The surface covered by the starting binder was made mostly of loops, with a short stretch of helix, on a blue (type 1) copper domain-containing protein from Natrialbaceae. The binder was a helical miniprotein of 81 residues.

Target sequence: MTRDSAISRRTALKLTGGAAATALVAGCNDNGNGNGEDDDADAEPDGFEIEPGTEIEFDAQTPGWVGMEPAEIDGEENPTLILEEGEEYTMGWNEGDGAEHNIEIRDDGGDVVDDLQTEEVTEGGEDQFLTFEASSEMAAYVCDPHETTMNGDLVVE

Starting binder: SYYREQYKKVIEIGKELGLPDWDSIAALIVMAVETDSDQYFDRLRKILGEDVDWDKLKKIAEKYGLDPDEVKEKFLEYLNR

A model of the two together, with the target as the first chain:
Amino acid sequence: MTRDSAISRRTALKLTGGAAATALVAGCNDNGNGNGEDDDADAEPDGFEIEPGTEIEFDAQTPGWVGMEPAEIDGEENPTLILEEGEEYTMGWNEGDGAEHNIEIRDDGGDVVDDLQTEEVTEGGEDQFLTFEASSEMAAYVCDPHETTMNGDLVVE
Amino acid sequence: SYYREQYKKVIEIGKELGLPDWDSIAALIVMAVETDSDQYFDRLRKILGEDVDWDKLKKIAEKYGLDPDEVKEKFLEYLNR
Repeated sequence: MTRDSAISRRTALKLTGGAAATALVAGCNDNGNGNGEDDDADAEPDGFEIEPGTEIEFDAQTPGWVGMEPAEIDGEENPTLILEEGEEYTMGWNEGDGAEHNIEIRDDGGDVVDDLQTEEVTEGGEDQFLTFEASSEMAAYVCDPHETTMNGDLVVE
Repeated sequence: SYYREQYKKVIEIGKELGLPDWDSIAALIVMAVETDSDQYFDRLRKILGEDVDWDKLKKIAEKYGLDPDEVKEKFLEYLNR
């Protein structure tokens, strides 16, 4: 749910022009919630379950995709997303850091699935959102030019 | 803040260099140094090799306007904890 954002929008959010240098809990919410012995059995270990029909939004930052919507991934860097096979989702970005980015969906071999890819641009917007039916071959969402840092896992169940 | 200006500089220089792999490394360097978070250093180590390629690290830092000696010093601190 809401992280503390956010860690107050901590360090990871500085990538986006957010606040002071505080750590964003990358995939790991070390300080961030959800990590602790008791806290959330359903939270971070295996990813974030996304309801069918959701429009998933990121802030496109060169060090990593920072979740914005839905609220469960807000502030999460390269969050693992659990999608339901056969259901429709929309995924993309509006805000970025000024570098060239695209978003594309790849299979386990690193190949783009079903031509689900956008052009590389410096500013996001409608043309940077993909609408797709989740299928079991989908393994990752990636920014092609920054694939070593801007990649998150898709788990289609 | 100084961190934000360093990051903006990395992005602007990256546009001129046209080396996306280096852009990614430089952005991670800024994050690692500014947050002092092991996870960014861990990611850098995966990219630069377990025995960190110091010459490459410092060359990239210098190309992107970061202080190469400070970057190495911070990386050494991470490796020792």

The binder's first helix lay against target T62, P63 and D97 to A99, its second ran across target P145, T149, T62 and P63, and its third placed R43 in a salt bridge with target E77. All the structures here, and every gain or loss in binding, were computational estimates rather than measurements. Each design was made by mutating the baseline, the best binder up to that point.

## Design 1: R4G

With R4G applied, binding was presumably much reduced. Binder R4, in helix 1, had no stable target contact, yet the mutant could not be placed reliably. Glycine may have loosened the helix, but the contacts offered no explanation.

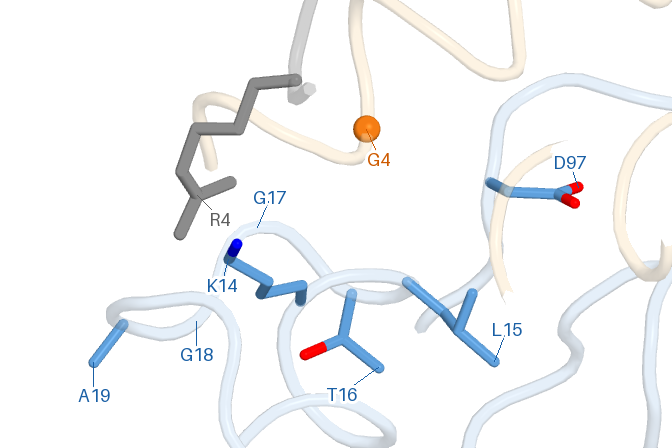
R4G overlaid on the earlier pose, with the old side chain gray, the new residue orange, and target K14 to A19 and D97 blue. Only one of the repeated predictions is pictured each time, with dashes for its possible hydrogen bonds; the text follows the consensus of the predictions, so the two can differ.

## Design 2: Y3I/R4K/Q39V

Against the baseline, Y3I/R4K/Q39V likely lost heavily on binding. Binder Y3 and R4 in helix 1 and Q39 in helix 3 all lacked persistent target contacts, so no broken interaction explained why the binding mode became uncertain.

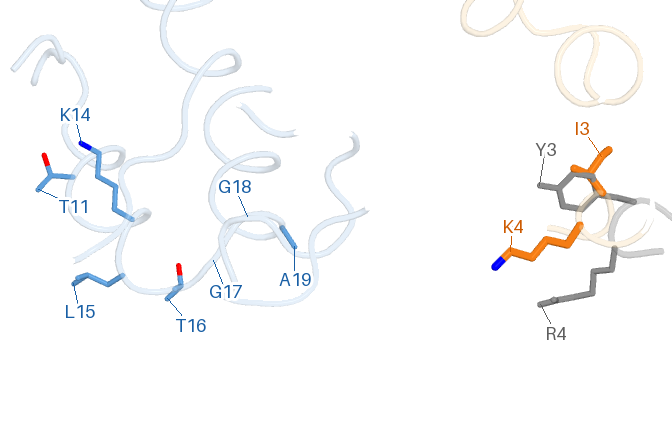
R4K and Y3I near target T11 and K14 to A19.

## Design 3: Y3W/P20K/Y40F

The model indicated that Y3W/P20K/Y40F greatly weakened the interface, leaving no credible complex. Binder P20, in helix 2, had rested against target P145, while binder Y40, in helix 3, had hydrogen-bonded to target E77. Phenylalanine lacks the hydroxyl for that bond, though any of the three mutations could have contributed.

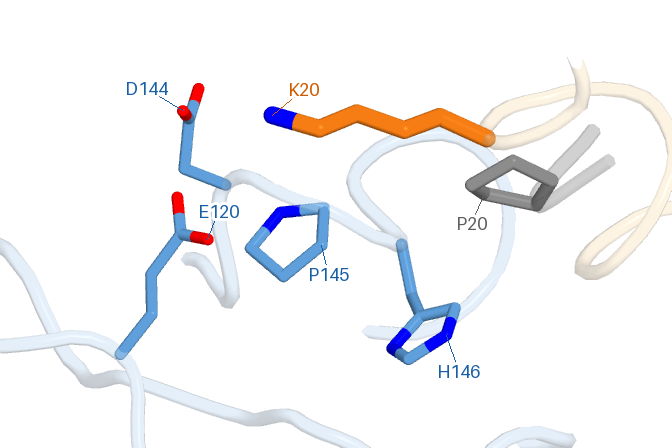
P20K beside target E120, D144, P145 and H146.

## Design 4: I11V

Incorporating I11V was predicted to reduce affinity sharply. Binder I11, in helix 1, had nestled against target D97, G98 and A99. Valine is just one carbon smaller, yet gave no dependable placement, suggesting that reach toward this loop mattered.

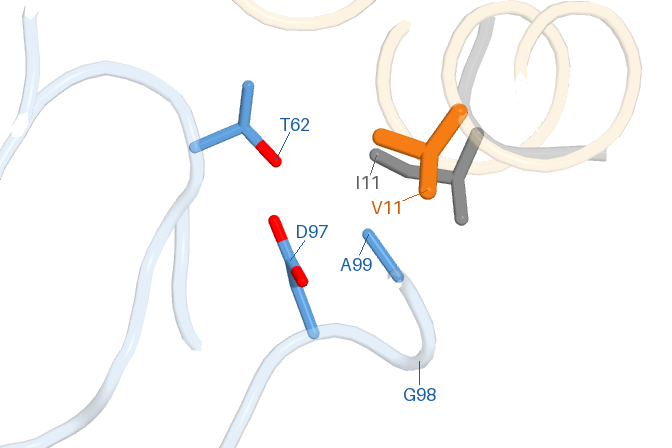
I11V overlaid on the earlier pose, near target T62 and D97 to A99.

## Design 5: R4Y

With R4Y in place, binding presumably fell steeply. As with glycine, the binder found no convincing orientation, although its arginine had had no lasting partner on the target. The contacts again left the loss unexplained.

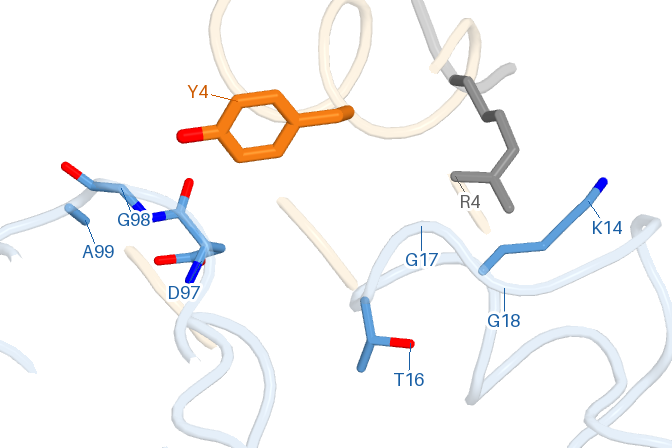
R4Y overlaid on the earlier pose, near target K14, T16 and D97.

## Design 6: R4L/D23S

R4L/D23S likely bound far less well than the baseline. Binder D23, in helix 2, had only grazed target T62 and H146, and binder R4 had held nothing steadily. Such sparse contacts did not account for the poorly defined complex that resulted.

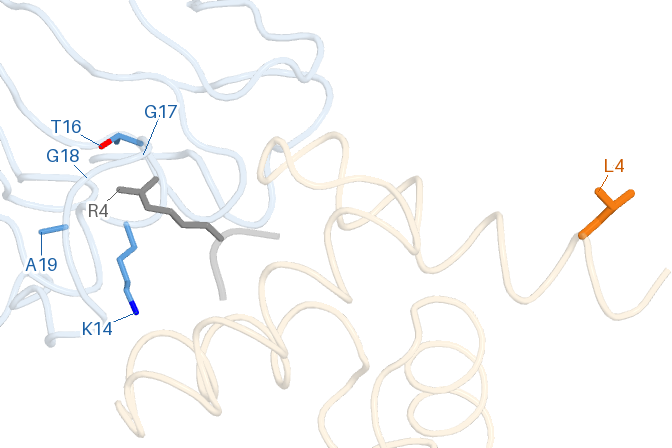
R4L overlaid on the earlier pose, near target K14 and T16 to A19.

## Design 7: Y7S

In the model, Y7S severely weakened the interface. Binder Y7, in helix 1, had pressed against target P63 and D97 and hydrogen-bonded to D97 and the target's T62 backbone. Serine keeps a hydroxyl but loses the ring and its reach, probably why no clear binding mode remained.

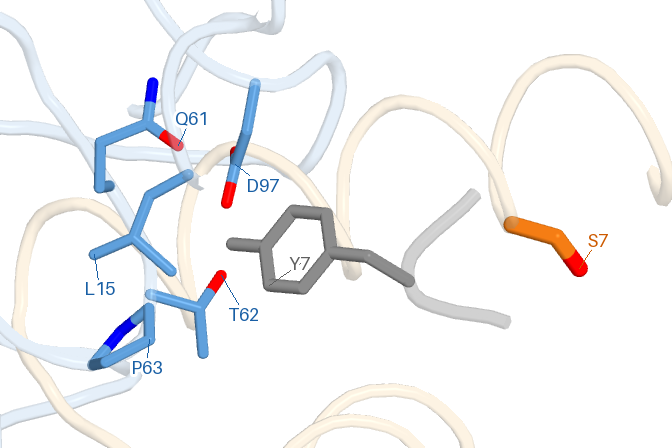
Y7S overlaid on the earlier pose, near target T62, P63 and D97.

## Design 8: Y3E/I11G/S24Q

Introducing Y3E/I11G/S24Q was expected to cut affinity drastically, and the binder's position became uncertain. Glycine removed the side chain that had met target D97 to A99. In helix 2, glutamine may have been too long to reproduce the hydrogen bond from binder S24 to target T149. The effects could not be separated.

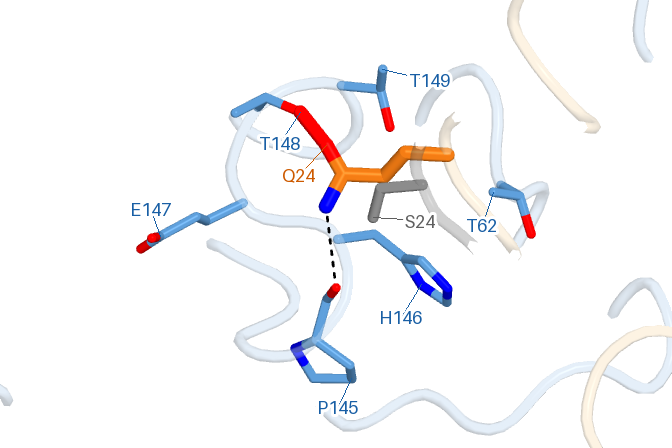
S24Q beside target T62 and P145 to T149.

## Design 9: S24L/A27H/T35N

With S24L/A27H/T35N applied to helix 2, binding was presumably far weaker, and no trustworthy complex emerged. Leucine could not hydrogen-bond to target T149, and histidine may have crowded target T62 and P63, where alanine had fitted. Binder T35 had made no regular contact. No single cause was isolated, and the starting design remained the baseline.

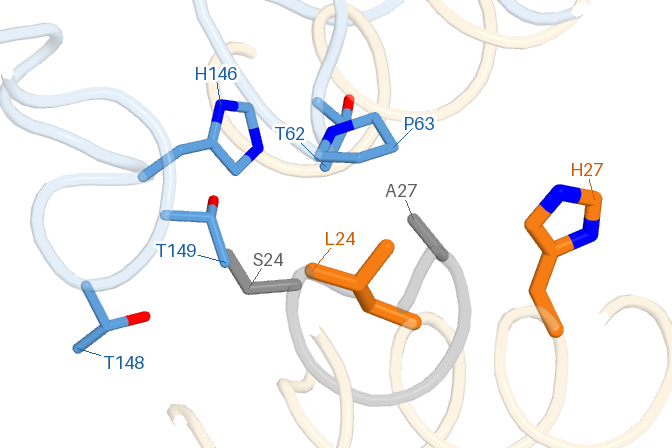
S24L and A27H overlaid on the earlier pose, near target T62, P63 and T149.

## Design 10: M31W

Against the baseline, M31W likely won on binding. Binder M31, in helix 2, had touched only target P63, whereas tryptophan also reached target I7, R10 and Q61. The binder shifted, and its L28 lost contact with target T149, but the broad indole ring apparently more than compensated. This became the baseline.

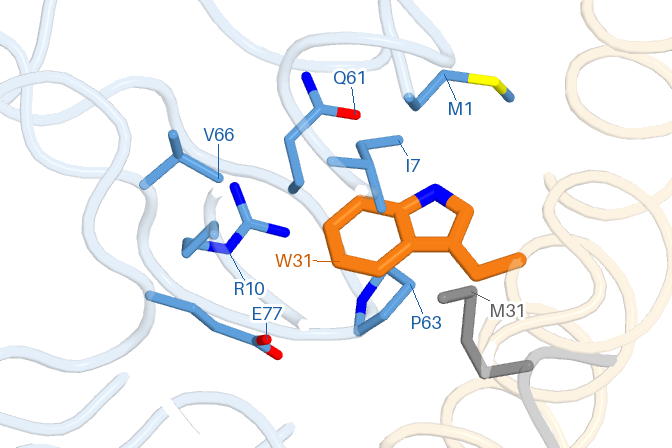
M31W among target I7, R10, Q61 and P63.

## Design 11: R4L/Y7V

The model suggested that R4L/Y7V weakened the interface greatly, with no reliable placement. Binder R4 had still lacked a stable partner, while binder Y7 had touched target P63 and hydrogen-bonded to target D97. Losing the tyrosine was the more obvious suspect, though this pair could not establish that.

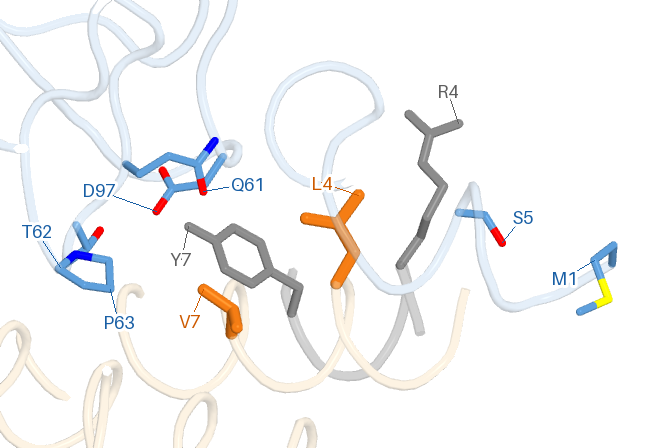
Y7V and R4L near target M1, T62, P63 and D97.

## Design 12: Y3I/R4L/K72E

Incorporating Y3I/R4L/K72E brought a large drop in predicted affinity and left the complex unresolved. Binder Y3 had leaned on target I7 in the baseline, whereas binder R4 and K72, the latter in helix 5, had no consistent contacts. Loss of the aromatic ring may have contributed.

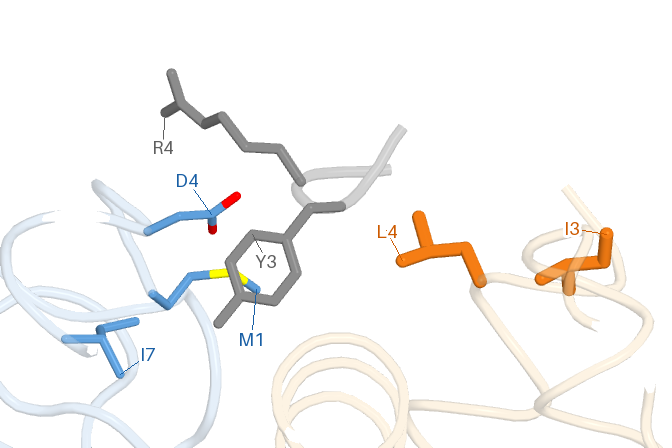
R4L and Y3I overlaid on the earlier pose, near target M1, D4 and I7.

## Design 13: R4L/W22E

With R4L/W22E applied, binding was presumably enhanced, and both mutations were carried forward. Neither binder position 4 nor position 22, in helix 2, held a steady target contact before or after, so direct interactions did not explain the gain.

The binder did move. Its W31 now lay against target L15, Q61, P63 and E77, and its Y7 recovered the hydrogen bond to the target's T62 backbone. R4L had also appeared in three unsuccessful combinations, but neither mutation was tried alone, so the credit belonged to the pair.

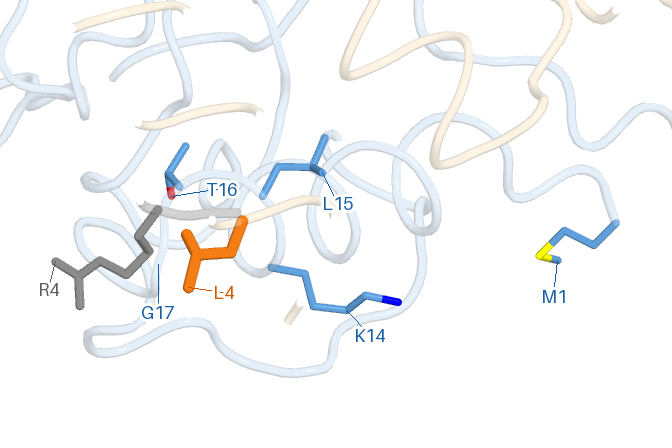
R4L near target M1 and K14 to G17.

## Design 14: Y7V

Compared with the new baseline, Y7V likely lost badly on binding. Valine still touched target D97 but gave up target P63 and both hydrogen bonds. The binder shifted, bringing its I11 onto target T62 and taking its W31 off target L15. Together with Y7S, this suggested that neither a small polar nor a small hydrophobic residue could replace tyrosine.

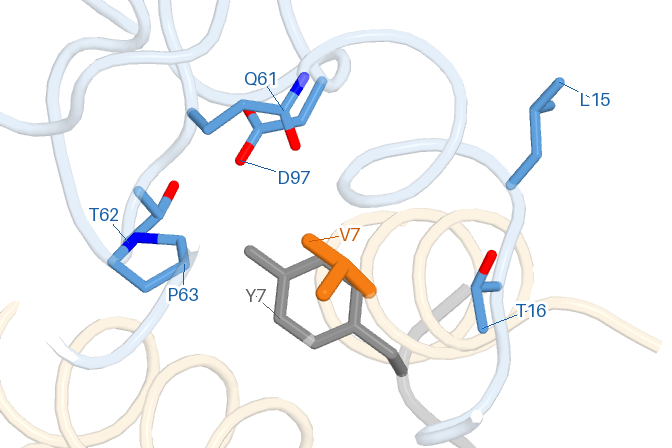
Y7V beside target L15, T62, P63 and D97.

## Design 15: W31E/T35K

According to the model, W31E/T35K left a much weaker interface, without a convincing orientation. Binder T35 had not been steadily engaged, but binder W31 had covered target L15, Q61, P63 and E77. A carboxylate would plausibly suit that partly hydrophobic, partly acidic patch poorly, although the lysine's share was unknown.

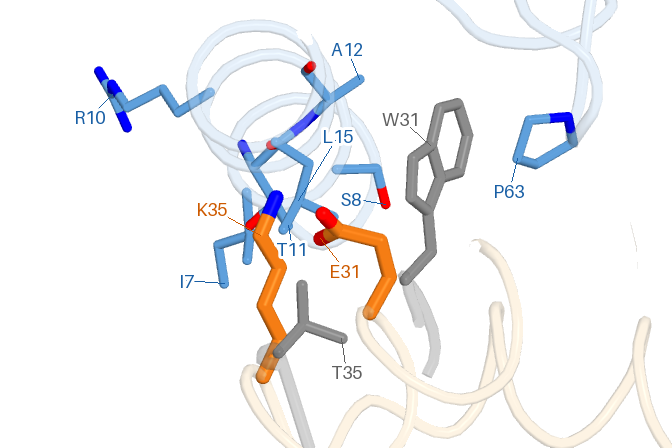
W31E and T35K overlaid on the earlier pose, near target T11, L15 and P63.

## Design 16: W31M

Reverting with W31M was predicted to lower affinity greatly. Methionine kept contact with target L15 and P63 but lost target Q61 and E77. Binder L28 returned to target T149, apparently too little to make up for the missing ring, and the baseline kept tryptophan.

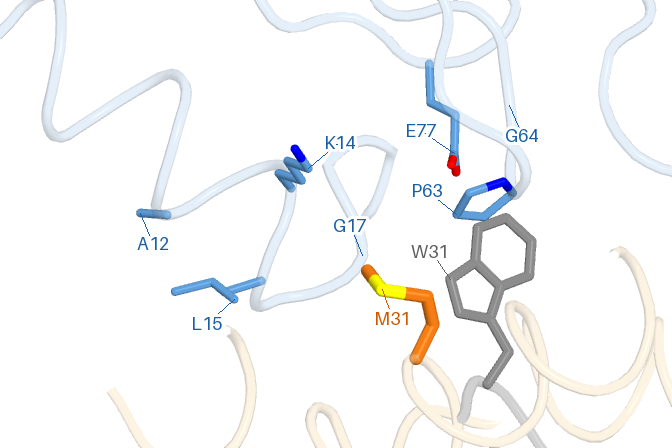
W31M near target L15, P63, G64 and E77.

## Design 17: K8F/D23S/W31M

With K8F/D23S/W31M applied, binding presumably improved, making this the baseline. Binder K8, in helix 1, had lacked a stable contact, whereas phenylalanine settled against target R3 and I7. Binder S23 gave up the aspartate's glancing contacts, and binder M31 met target K14, L15 and P63.

As the binder shifted, its S1 hydrogen-bonded to the backbone of target L15 and touched target T16, and its L4 also reached L15. In exchange, binder I11 left target D97, and binder K15 lost its hydrogen bond to the target's G98 backbone. Since W31M alone had been unfavorable, K8F and D23S between them more than offset it. The new aromatic packing was a plausible reason, but was never isolated.

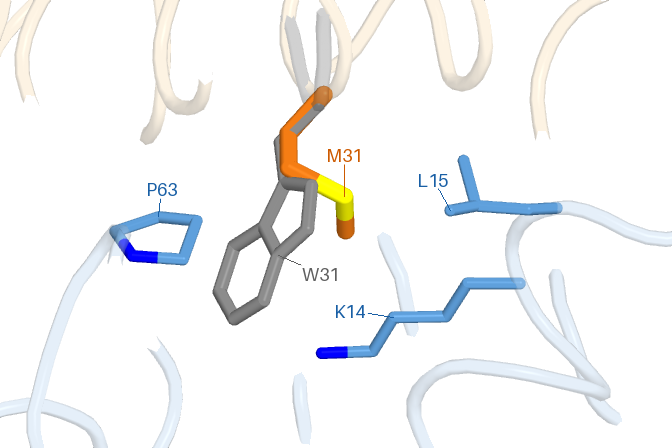
W31M beside target K14, L15 and P63, with the old binder overlaid on the new pose.

## Design 18: A27V

Against that baseline, A27V likely lost on binding. Valine touched target T62 and P63 just as alanine had, but binder Y7 lost target T11, binder E34 lost target L15, and binder Y40 lost its hydrogen bond to target E77. The branched side chain may have wedged the surfaces apart, and it was not kept.

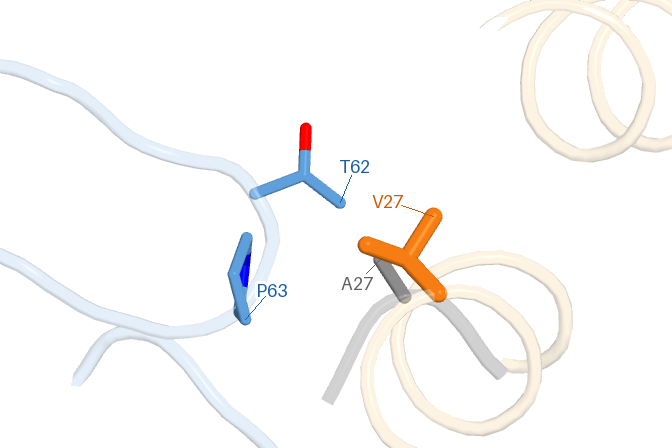
A27V against target T62 and P63.

## The best design

Design 17 was the best overall, with far better predicted binding than the start and a confidently modelled interface. It carried R4L/K8F/W22E/D23S, position 31 having returned to methionine.

Final binder: SYYLEQYFKVIEIGKELGLPDESSIAALIVMAVETDSDQYFDRLRKILGEDVDWDKLKKIAEKYGLDPDEVKEKFLEYLNR

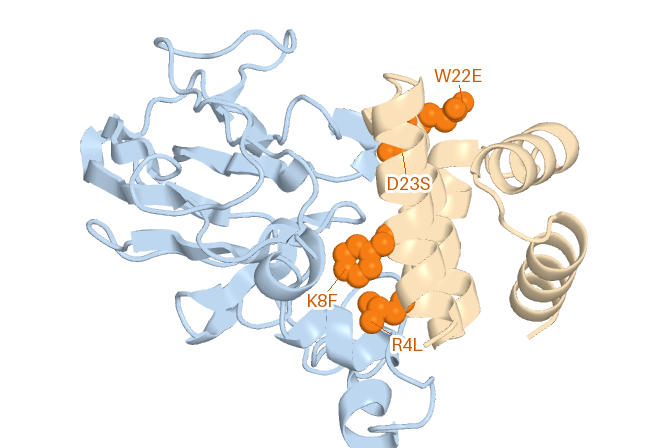
The final complex, with the target pale blue, the binder pale orange, and side chains that differ from the start as orange spheres.

## What this target wants

The predictions favored a binder centered on target T62 and P63. That meant tyrosine at binder position 7, supplying ring packing and hydrogen bonds, a small alanine at 27, and a large hydrophobic residue at 31. Tryptophan beat methionine there in both direct comparisons, although methionine served alongside K8F/D23S.

Around this center, the favored design laid hydrophobic Y3, L4 and F8 against the target's N-terminal segment and kept I11 against target A99. Binder P20, D21 and S24 met target P145 to T149 with compact packing and hydrogen bonds, while binder Y40 and R43 gave target E77 a hydrogen bond and a salt bridge. Of these surrounding positions, only 4 and 11 were mutated alone.

The predictions argued against shrinking binder positions 7 or 11, enlarging 27, or putting glycine or tyrosine at 4. Combined mutations also cautioned, less directly, against bulk at 24 and negative charge at 31. Even positions without steady contacts were not safe to change freely, so each mutation had to be judged in its own sequence background.